# Nanobody substitutions against an acyl carrier protein

The target is an acyl carrier protein from Chengkuizengella: MEQFQMIVLELLSEEGCGVLPKEEIILSNRFIDLGFDSLKFAEFLIHLENRTGKEIPDEVLNLSLEESVEQFQKIIFSKYKG

The starting nanobody, numbered sequentially along the chain: EVQLVESGGGLVQPGGSLRLSCTTSTSPFKYYALGWYRQAPGKQRELVASISRRGSTNYADSMKGRFTISRDNARNTVFLEMNNLTTEDTAVYYCNADLIVLTDDGRSYWGQGTQVTVSS

Co-folded model of the target and the binder:
Amino acid sequence: MEQFQMIVLELLSEEGCGVLPKEEIILSNRFIDLGFDSLKFAEFLIHLENRTGKEIPDEVLNLSLEESVEQFQKIIFSKYKG
Amino acid sequence: EVQLVESGGGLVQPGGSLRLSCTTSTSPFKYYALGWYRQAPGKQRELVASISRRGSTNYADSMKGRFTISRDNARNTVFLEMNNLTTEDTAVYYCNADLIVLTDDGRSYWGQGTQVTVSS
């Protein structure tokens, strides 16, 4: 799980699909604040699936750009701990 | 942006079959709902078939049993198999892709269309 979170932060950052250095990303950041749109978000999900081998829960697809990294992680943790 | 390219249209006799394909080289289809629409001269564009990201299909009533939509995400391709064609199936057929992530940033893309003509 900790390795999964490190991959998530990398992909949300300027090293991946976003615009901020990984070290500046906090849980309350919204996807719009990270420079995301729906195309970048789809790319992020594809890379995350490829890097982790884990299928993304359908509930993630119902997020909005105004929702945060924390909201994304709650969905993921709910499904993985389940 | 997503660019969609249809192929497989053409002239066919009544009772014949065609297979339409639609591909993209610019974005994977995995997170898209896909569809085929058609428009005959002087008519409004109408849904023919759609397929969800997980493969659930929907057909216009007049196409049930004759047409089959399918998708191959590995090849970024959606297909429409059309059987037992009649002159009323003559139209330009359009591929559609709706990006299904994020509720507040909907994206929808259309191909330029491929002509299907059913004539004896």
């Amino acid at each position: 799980m900790e390795q999964f979170q490190m991959i998530v932060l990398e992909l949300l950052s300027e090293e991946g699909c976003g615009v901020l250095p990984k070290e500046e990303i906090i849980l309350s950041n919204r996807f719009i604040d990270l420079g995301f749109d729906s195309l970048k978000f789809a790319e992020f999900l594809i890379h995350l699936e490829n890097r982790t081998g884990k299928e993304i829960p359908d509930e993630v697809l119902n997020l909005s750009l105004e929702e945060s990294v924390e909201q994304f992680q709650k969905i993921i943790f709910s499904k993985y701990k389940g | 942006e997503v660019q969609l390219v249809e192929s497989g249209g053409g002239l066919v006799q009544p009772g014949g079959s065609l297979r339409l394909s639609c591909t993209t080289s610019t974005s994977p289809f995995k997170y898209y709902a896909l569809g085929w629409y058609r428009q005959a001269p002087g008519k409004q564009r109408e849904l023919v078939a759609s397929i969800s990201r997980r493969g659930s299909t929907n057909y216009a009533d007049s196409m049930k049993g004759r047409f089959t939509i399918s998708r191959d995400n590995a090849r970024n391709t959606v297909f429409l198999e059309m059987n037992n064609l009649t002159t009323e199936d003559t139209a330009v057929y359009y591929c559609n892709a709706d990006l299904i992530v994020l509720t507040d940033d909907g994206r929808s893309y259309w191909g330029q269309g491929t002509q299907v003509t059913v004539s004896s």

All structures and effects here are computed from models of the binding interface rather than measured.

## The middle of CDR3

The first candidate, Leu102Phe, is predicted to bind better than the starting nanobody. Leucine at this CDR3 position lies against the target's Ser38, Phe41, Leu63, Ser64 and Leu65. Phenylalanine keeps those neighbours and also reaches target Phe31 and Asp37, while its backbone trades a hydrogen bond with Leu61 for one with Ser38. The larger ring probably fills this mostly hydrophobic pocket more completely. This becomes the parent, the best design so far and the base for further substitutions.

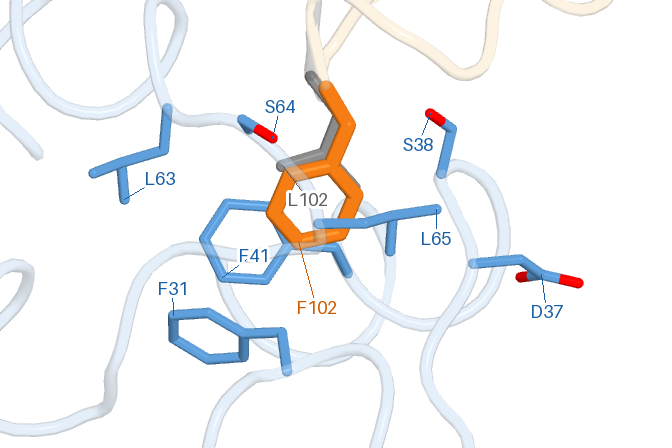
Leu102Phe beside target Phe31, Phe41, Leu63 and Leu65, with the old side chain in gray, the new one in orange and target residues in blue. Only one of the repeated predictions is pictured each time, with dashes for its possible hydrogen bonds; the text follows the consensus of the predictions, so the two can differ.

Asp105Gln gives a large predicted loss. In the parent, Asp105 hydrogen-bonds with target Ser38, through links involving both backbones, and rests against Leu65. The glutamine variant cannot be placed reliably on the target, so there are no new contacts to compare. A short carboxylate is good at accepting backbone hydrogen bonds, and a longer amide may not reproduce that geometry. Asp105 stays.

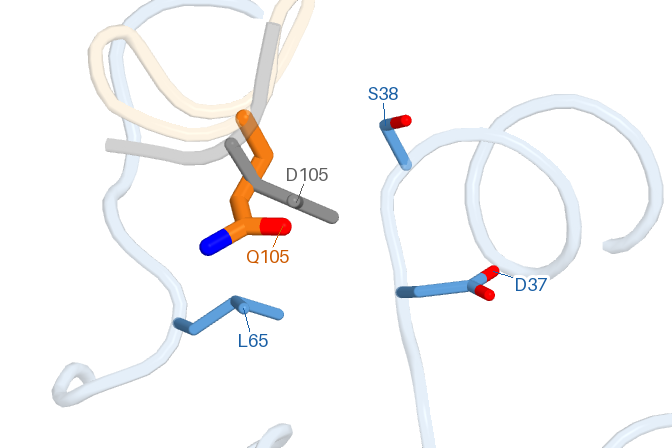
Asp105Gln with target Asp37, Ser38 and Leu65.

Asp105Phe is also expected to hurt badly, and again the model finds no dependable binding arrangement. A ring might seem a good partner for target Leu65, but it offers Ser38 no side-chain hydrogen bond and needs much more room. The parent is unchanged.

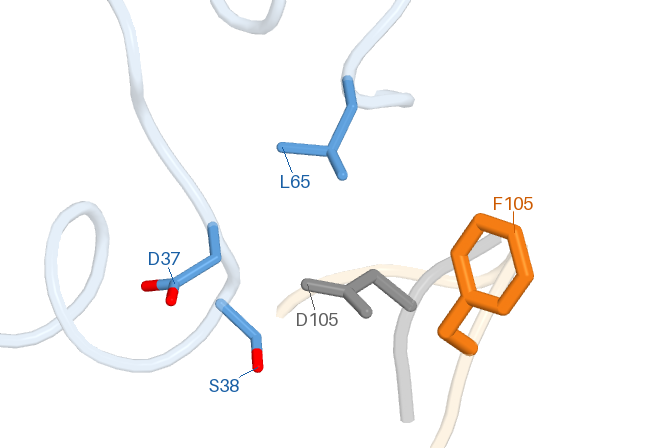
Asp105Phe near target Asp37, Ser38 and Leu65.

With Thr103Ser, predicted binding stays about the same. Serine gives up threonine's contact with target Asn62 but retains the main-chain hydrogen bond to Leu63. That bond does not need a particular side chain, and the missing methyl group apparently matters little. The parent keeps threonine.

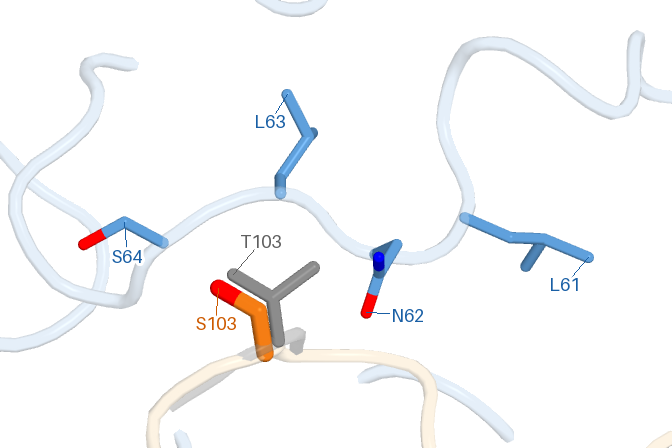
Thr103Ser alongside target Leu61, Asn62, Leu63 and Ser64.

## Contacts across the three loops

Tyr31Phe/Val101Ile/Asp105Glu is predicted to bind far worse and is dropped. The parent's Tyr31, in CDR1, lies across target Ala42, Leu45, Ile46 and Leu61 and hydrogen-bonds to Glu49, while its Val101 sits against Ser38, Phe41 and Leu61. These conservative-looking changes remove the tyrosine hydroxyl and lengthen two CDR3 side chains, and no trustworthy complex emerges. Position 105 is a suspect, given its history, but the three effects cannot be separated.

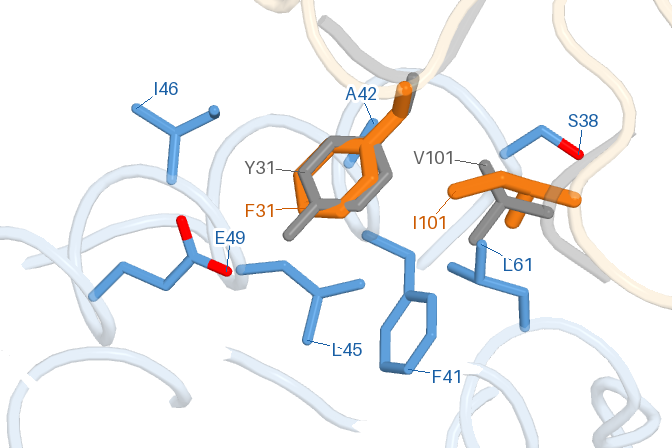
Val101Ile and Tyr31Phe with target Ser38, Phe41, Leu45, Ile46, Glu49 and Leu61.

Arg53Ala, in CDR2, is a predicted loss. The arginine forms a salt bridge with target Asp58 and leans on Leu61, whereas alanine makes no lasting contact. Some CDR3 contacts also slip, although the binder's Arg107 gains a hydrogen bond to target Ser38. Arginine likely suits this acidic edge because it supplies both charge and a long stem for packing, and it is retained.

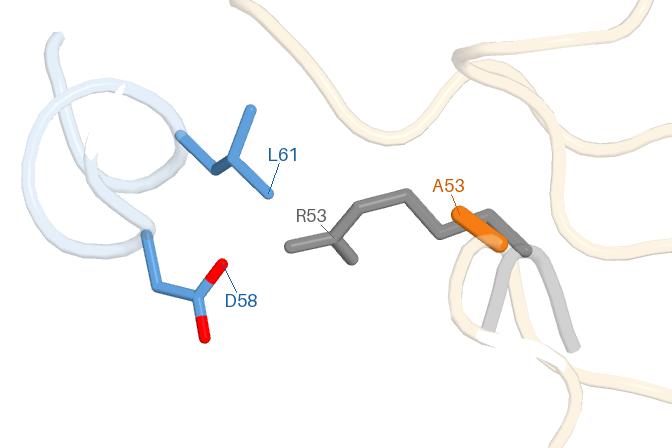
Arg53Ala opposite target Asp58 and Leu61.

## The flanks of CDR3 and their CDR1 neighbours

Thr103Arg/Arg107Thr is expected to help. Arg103 preserves the main-chain bond to target Leu63, lies along Asn62, Leu63 and Ser64, hydrogen-bonds to the Asn62 backbone and reaches Glu67 for a salt bridge. Thr107, meanwhile, gives up the bridge to target Asp37 and only grazes Ser38. The contacts point toward Arg103 as the source of the gain, though neither substitution is tested alone. Both go into the new parent.

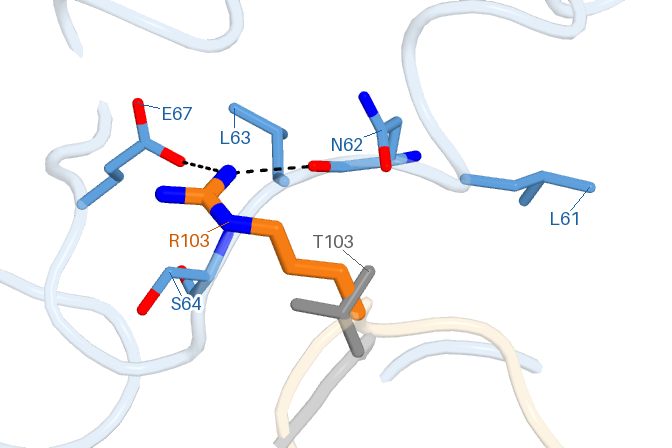
Thr103Arg with target Asn62, Leu63, Ser64 and Glu67.

For Leu99Glu/Tyr109Glu, the prediction is a large loss, with no reliable placement of the nanobody. The parent's Leu99 covers target Ser38, Leu39 and Ala42, and its Tyr109 just brushes Leu39. Putting carboxylates beside a greasy patch on an already acidic protein plausibly costs both desolvation and charge repulsion. Neither is kept.

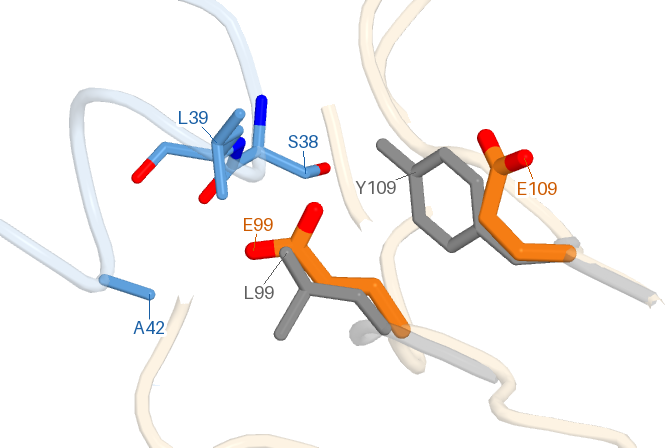
Leu99Glu/Tyr109Glu laid onto the parent's pose, with target Ser38, Leu39 and Ala42.

Lys30Phe/Leu99Val/Gly106Gln is predicted to bind worse. In CDR1, Lys30 pairs with target Glu49 and touches Ile46, and phenylalanine does neither. The shorter Val99 still meets target Ser38 but no longer Leu39 or Ala42, while Gln106 loses glycine's faint contact with Ser38. Either the lost salt bridge or the thinner hydrophobic cover could account for the result. The parent stands.

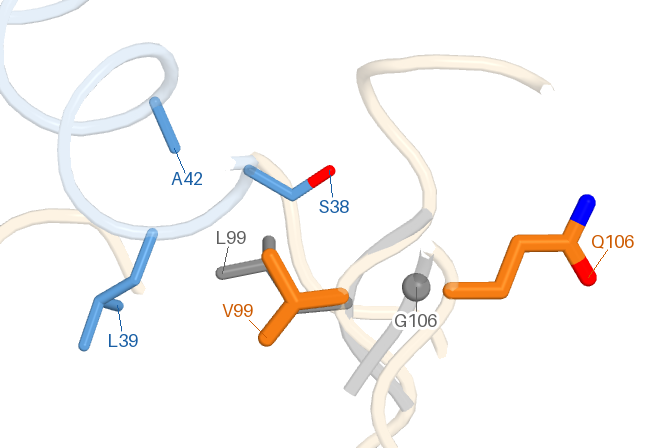
Leu99Val and Gly106Gln near target Ser38, Leu39 and Ala42.

Phe102Met/Thr107Tyr is expected to hurt severely and is set aside. It exchanges the ring in the pocket around target Phe31 and Phe41 for a flexible chain, and adds bulk where threonine scarcely meets Ser38. The modelled complex is too uncertain to read contacts from. Poorer pocket filling is a reasonable guess, but tyrosine may contribute too.

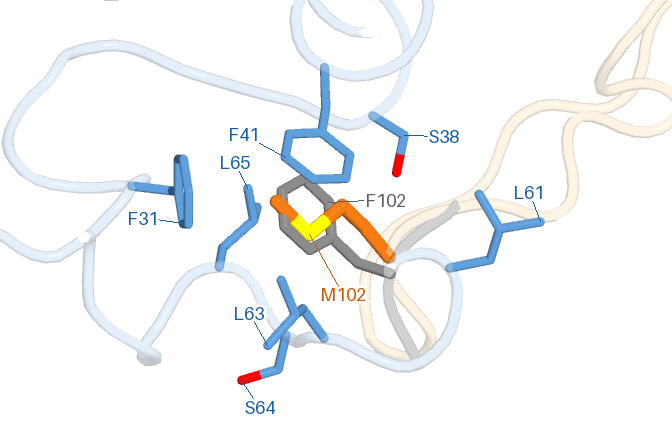
Phe102Met among target Phe31, Phe41, Leu63 and Leu65.

Pro28Phe, in CDR1, produces a large predicted loss on this parent. Proline sits against target Ala42 and Glu43, and with phenylalanine the model settles on no credible arrangement. The contacts do not explain why, and the substitution is not adopted here.

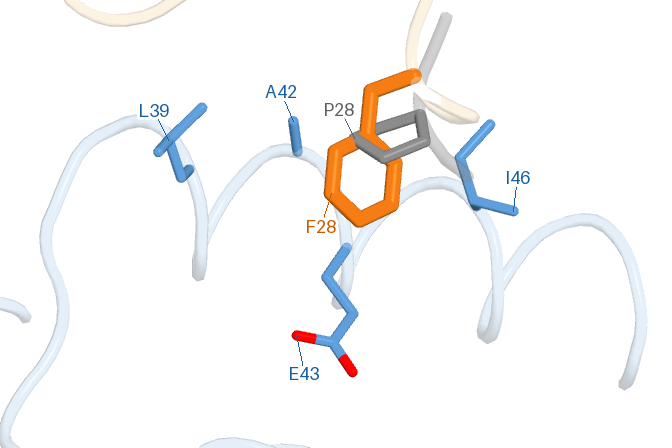
Pro28Phe facing target Leu39, Ala42, Glu43 and Ile46.

Ile100Lys is a predicted gain and joins the parent. Isoleucine makes no persistent target contact in the preceding design, lysine only skims target Ser38 and Leu61, and the binder's Lys30 loses its contact with target Ile46. Direct contacts therefore do not account for the gain. Exchanging an underused hydrophobic group for a positive charge may simply suit an acidic target.

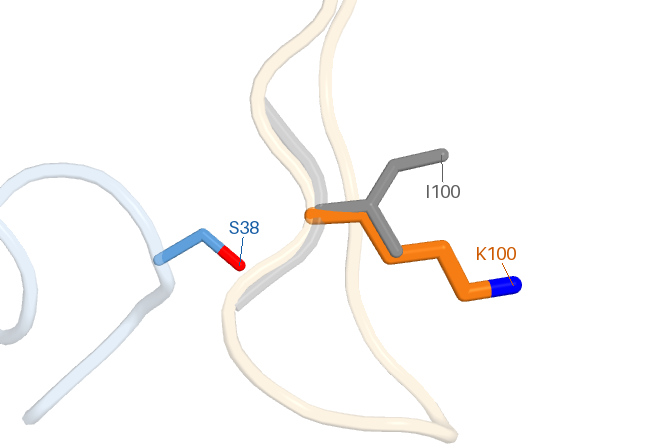
Ile100Lys near target Ser38.

Pro28Phe/Tyr32Leu/Thr107Arg is predicted to bind better, and all three substitutions are carried forward. Where this parent's proline meets only target Ile46, Phe28 spreads over Leu39, Ala42, Glu43 and Ile46. Leu32 loses tyrosine's marginal contact with target Leu39, and Arg107 restores the salt bridge to Asp37.

No single substitution can take the credit. Pro28Phe alone was a large predicted loss before Lys100 arrived, so its effect seems to depend on its surroundings. Perhaps the smaller residue at 32 leaves room for the ring, but that is untested.

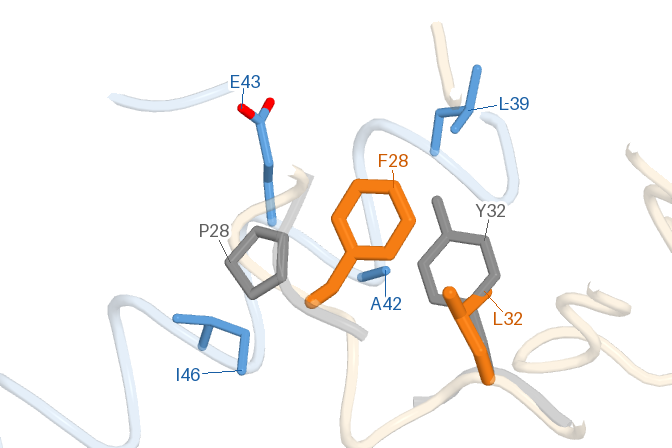
Pro28Phe and Tyr32Leu with target Leu39, Ala42, Glu43 and Ile46.

## The pocket and the hydrogen bonds around it

A large predicted loss follows from Ser27Asp/Phe28Asn/Phe102Leu. Asn28 retains only target Ala42 from the ring's footprint, and Leu102 holds Phe41, Leu63 and Leu65 but loses Phe31, Asp37 and Ser64. Asp27, like the serine before it, hardly reaches the target, though it brings negative charge near Glu43. Shrinking both aromatic contacts is the likeliest cause, consistent with the earlier preference for phenylalanine at 102. The candidate is discarded.

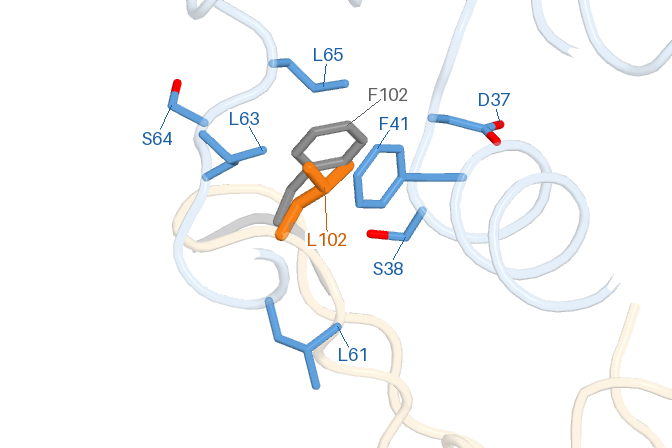
Phe102Leu with target Asp37, Phe41, Leu63, Ser64 and Leu65.

Asp104Gly is expected to hurt greatly. The aspartate rests against target Ser64 and hydrogen-bonds both to it and to the Leu65 backbone. Glycine keeps none of this, and the neighbouring Arg103 loses its packing against target Leu63. Asp104 probably fastens this stretch of CDR3 to the target loop, and glycine's flexibility may add to the cost. The aspartate remains.

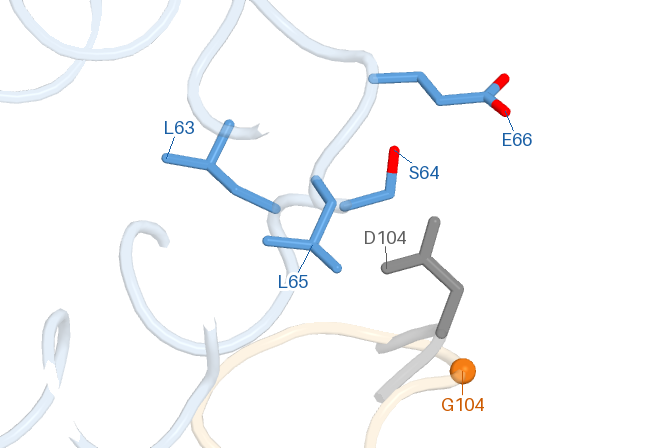
Asp104Gly beside target Leu63, Ser64, Leu65 and Glu66.

Phe102His is predicted to bind much worse. Histidine gains a hydrogen bond to target Ser38 and still meets Phe41 and Leu65, but lets go of Phe31, Asp37, Leu63 and Ser64. The binder's Asp105 also loses its backbone-mediated bonds with target Ser38 and its contact with Leu65. A smaller, polar ring appears to fit the pocket poorly and disturb the nearby network, so Phe102 stays.

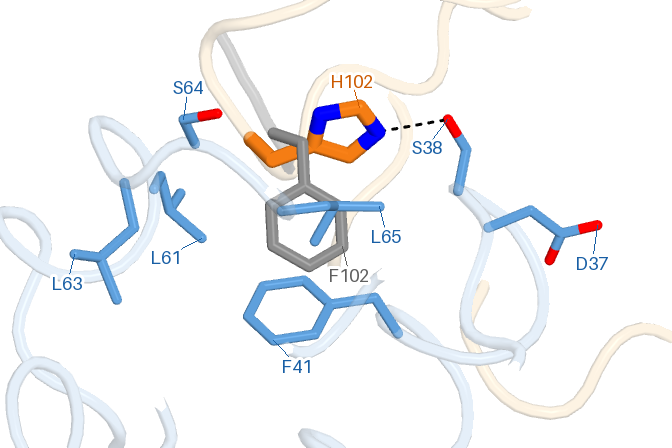
Phe102His among target Ser38, Phe41, Leu63 and Leu65.

Tyr31Trp/Arg54Leu/Phe102Leu comes out as a large predicted loss. Trp31 covers more of the target, including Ala42 and Ile56, but lacks tyrosine's hydrogen bond to Glu49. In CDR2, Leu54 forfeits arginine's salt bridges to target Glu55 and Asp58, and Leu102 again falls short of target Phe31. Any benefit from tryptophan seems outweighed, although it cannot be judged separately. None of the three is kept.

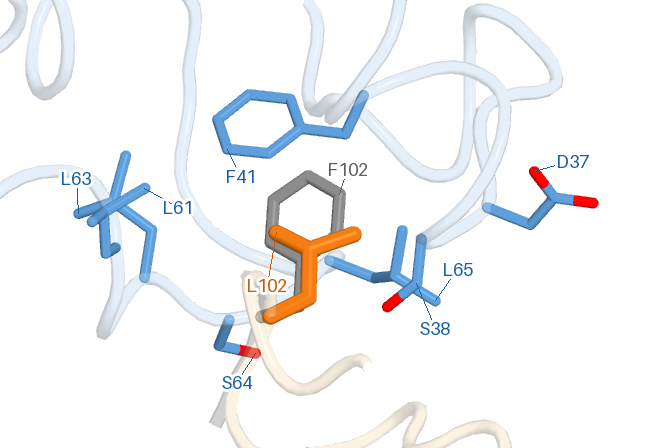
Phe102Leu against target Ser38, Phe41, Leu63 and Leu65.

Asp105Gln, tried on the current parent, is again expected to hurt badly. This time the contacts can be read: glutamine still touches target Leu65, but the hydrogen bonds with Ser38 disappear. The binder's Arg107 picks up target Ser38 and Leu39, apparently without compensating. This supports the inference that aspartate's particular hydrogen-bond geometry matters at 105, and the parent is retained.

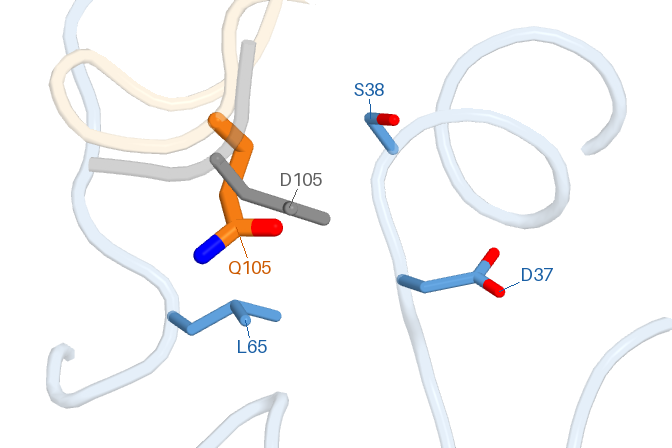
Asp105Gln next to target Asp37, Ser38 and Leu65.

## What the target wants from a binder

The best design overall carries Pro28Phe/Tyr32Leu/Ile100Lys/Leu102Phe/Thr103Arg, with position 107 back at its original arginine. It has a confidently modelled interface and is predicted to bind far better than the start.

Its sequence is: EVQLVESGGGLVQPGGSLRLSCTTSTSFFKYLALGWYRQAPGKQRELVASISRRGSTNYADSMKGRFTISRDNARNTVFLEMNNLTTEDTAVYYCNADLKVFRDDGRSYWGQGTQVTVSS

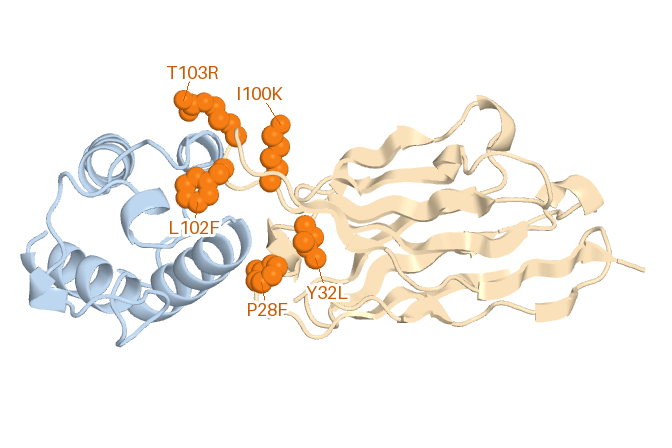
The final complex, with the target in pale blue, the binder in pale orange and side chains that differ from the start as orange spheres.

The predictions favor a hydrophobic centre built on the binder's Phe102, in the pocket lined by target Phe31, Phe41, Leu63 and Leu65. The binder's Tyr31, Leu99 and Val101 cover the adjoining helical surface, though they were changed only in combinations. Phe28 extends that cover over target Leu39 to Ile46, but is favored only in a design that also has Leu32, Lys100 and Arg107.

Beside the pocket, the models favor aspartates at binder positions 104 and 105, hydrogen-bonding to target Ser64, Leu65 and Ser38 despite the target's overall acidity. Around the rim they favor positive side chains: the binder's Lys30 faces target Glu49, Arg53 and Arg54 face Asp58 and Glu55, Arg103 faces Glu67, and Arg107 faces Asp37. Only the arginine at 53 is isolated by a single substitution, and Lys100 is expected to help without a clear partner.

The predictions argue against smaller or polar residues at 102, replacing either aspartate, removing the CDR2 arginines and, more tentatively, placing acidic groups beside target Leu39. They also caution that a substitution can fare very differently once its neighbours change.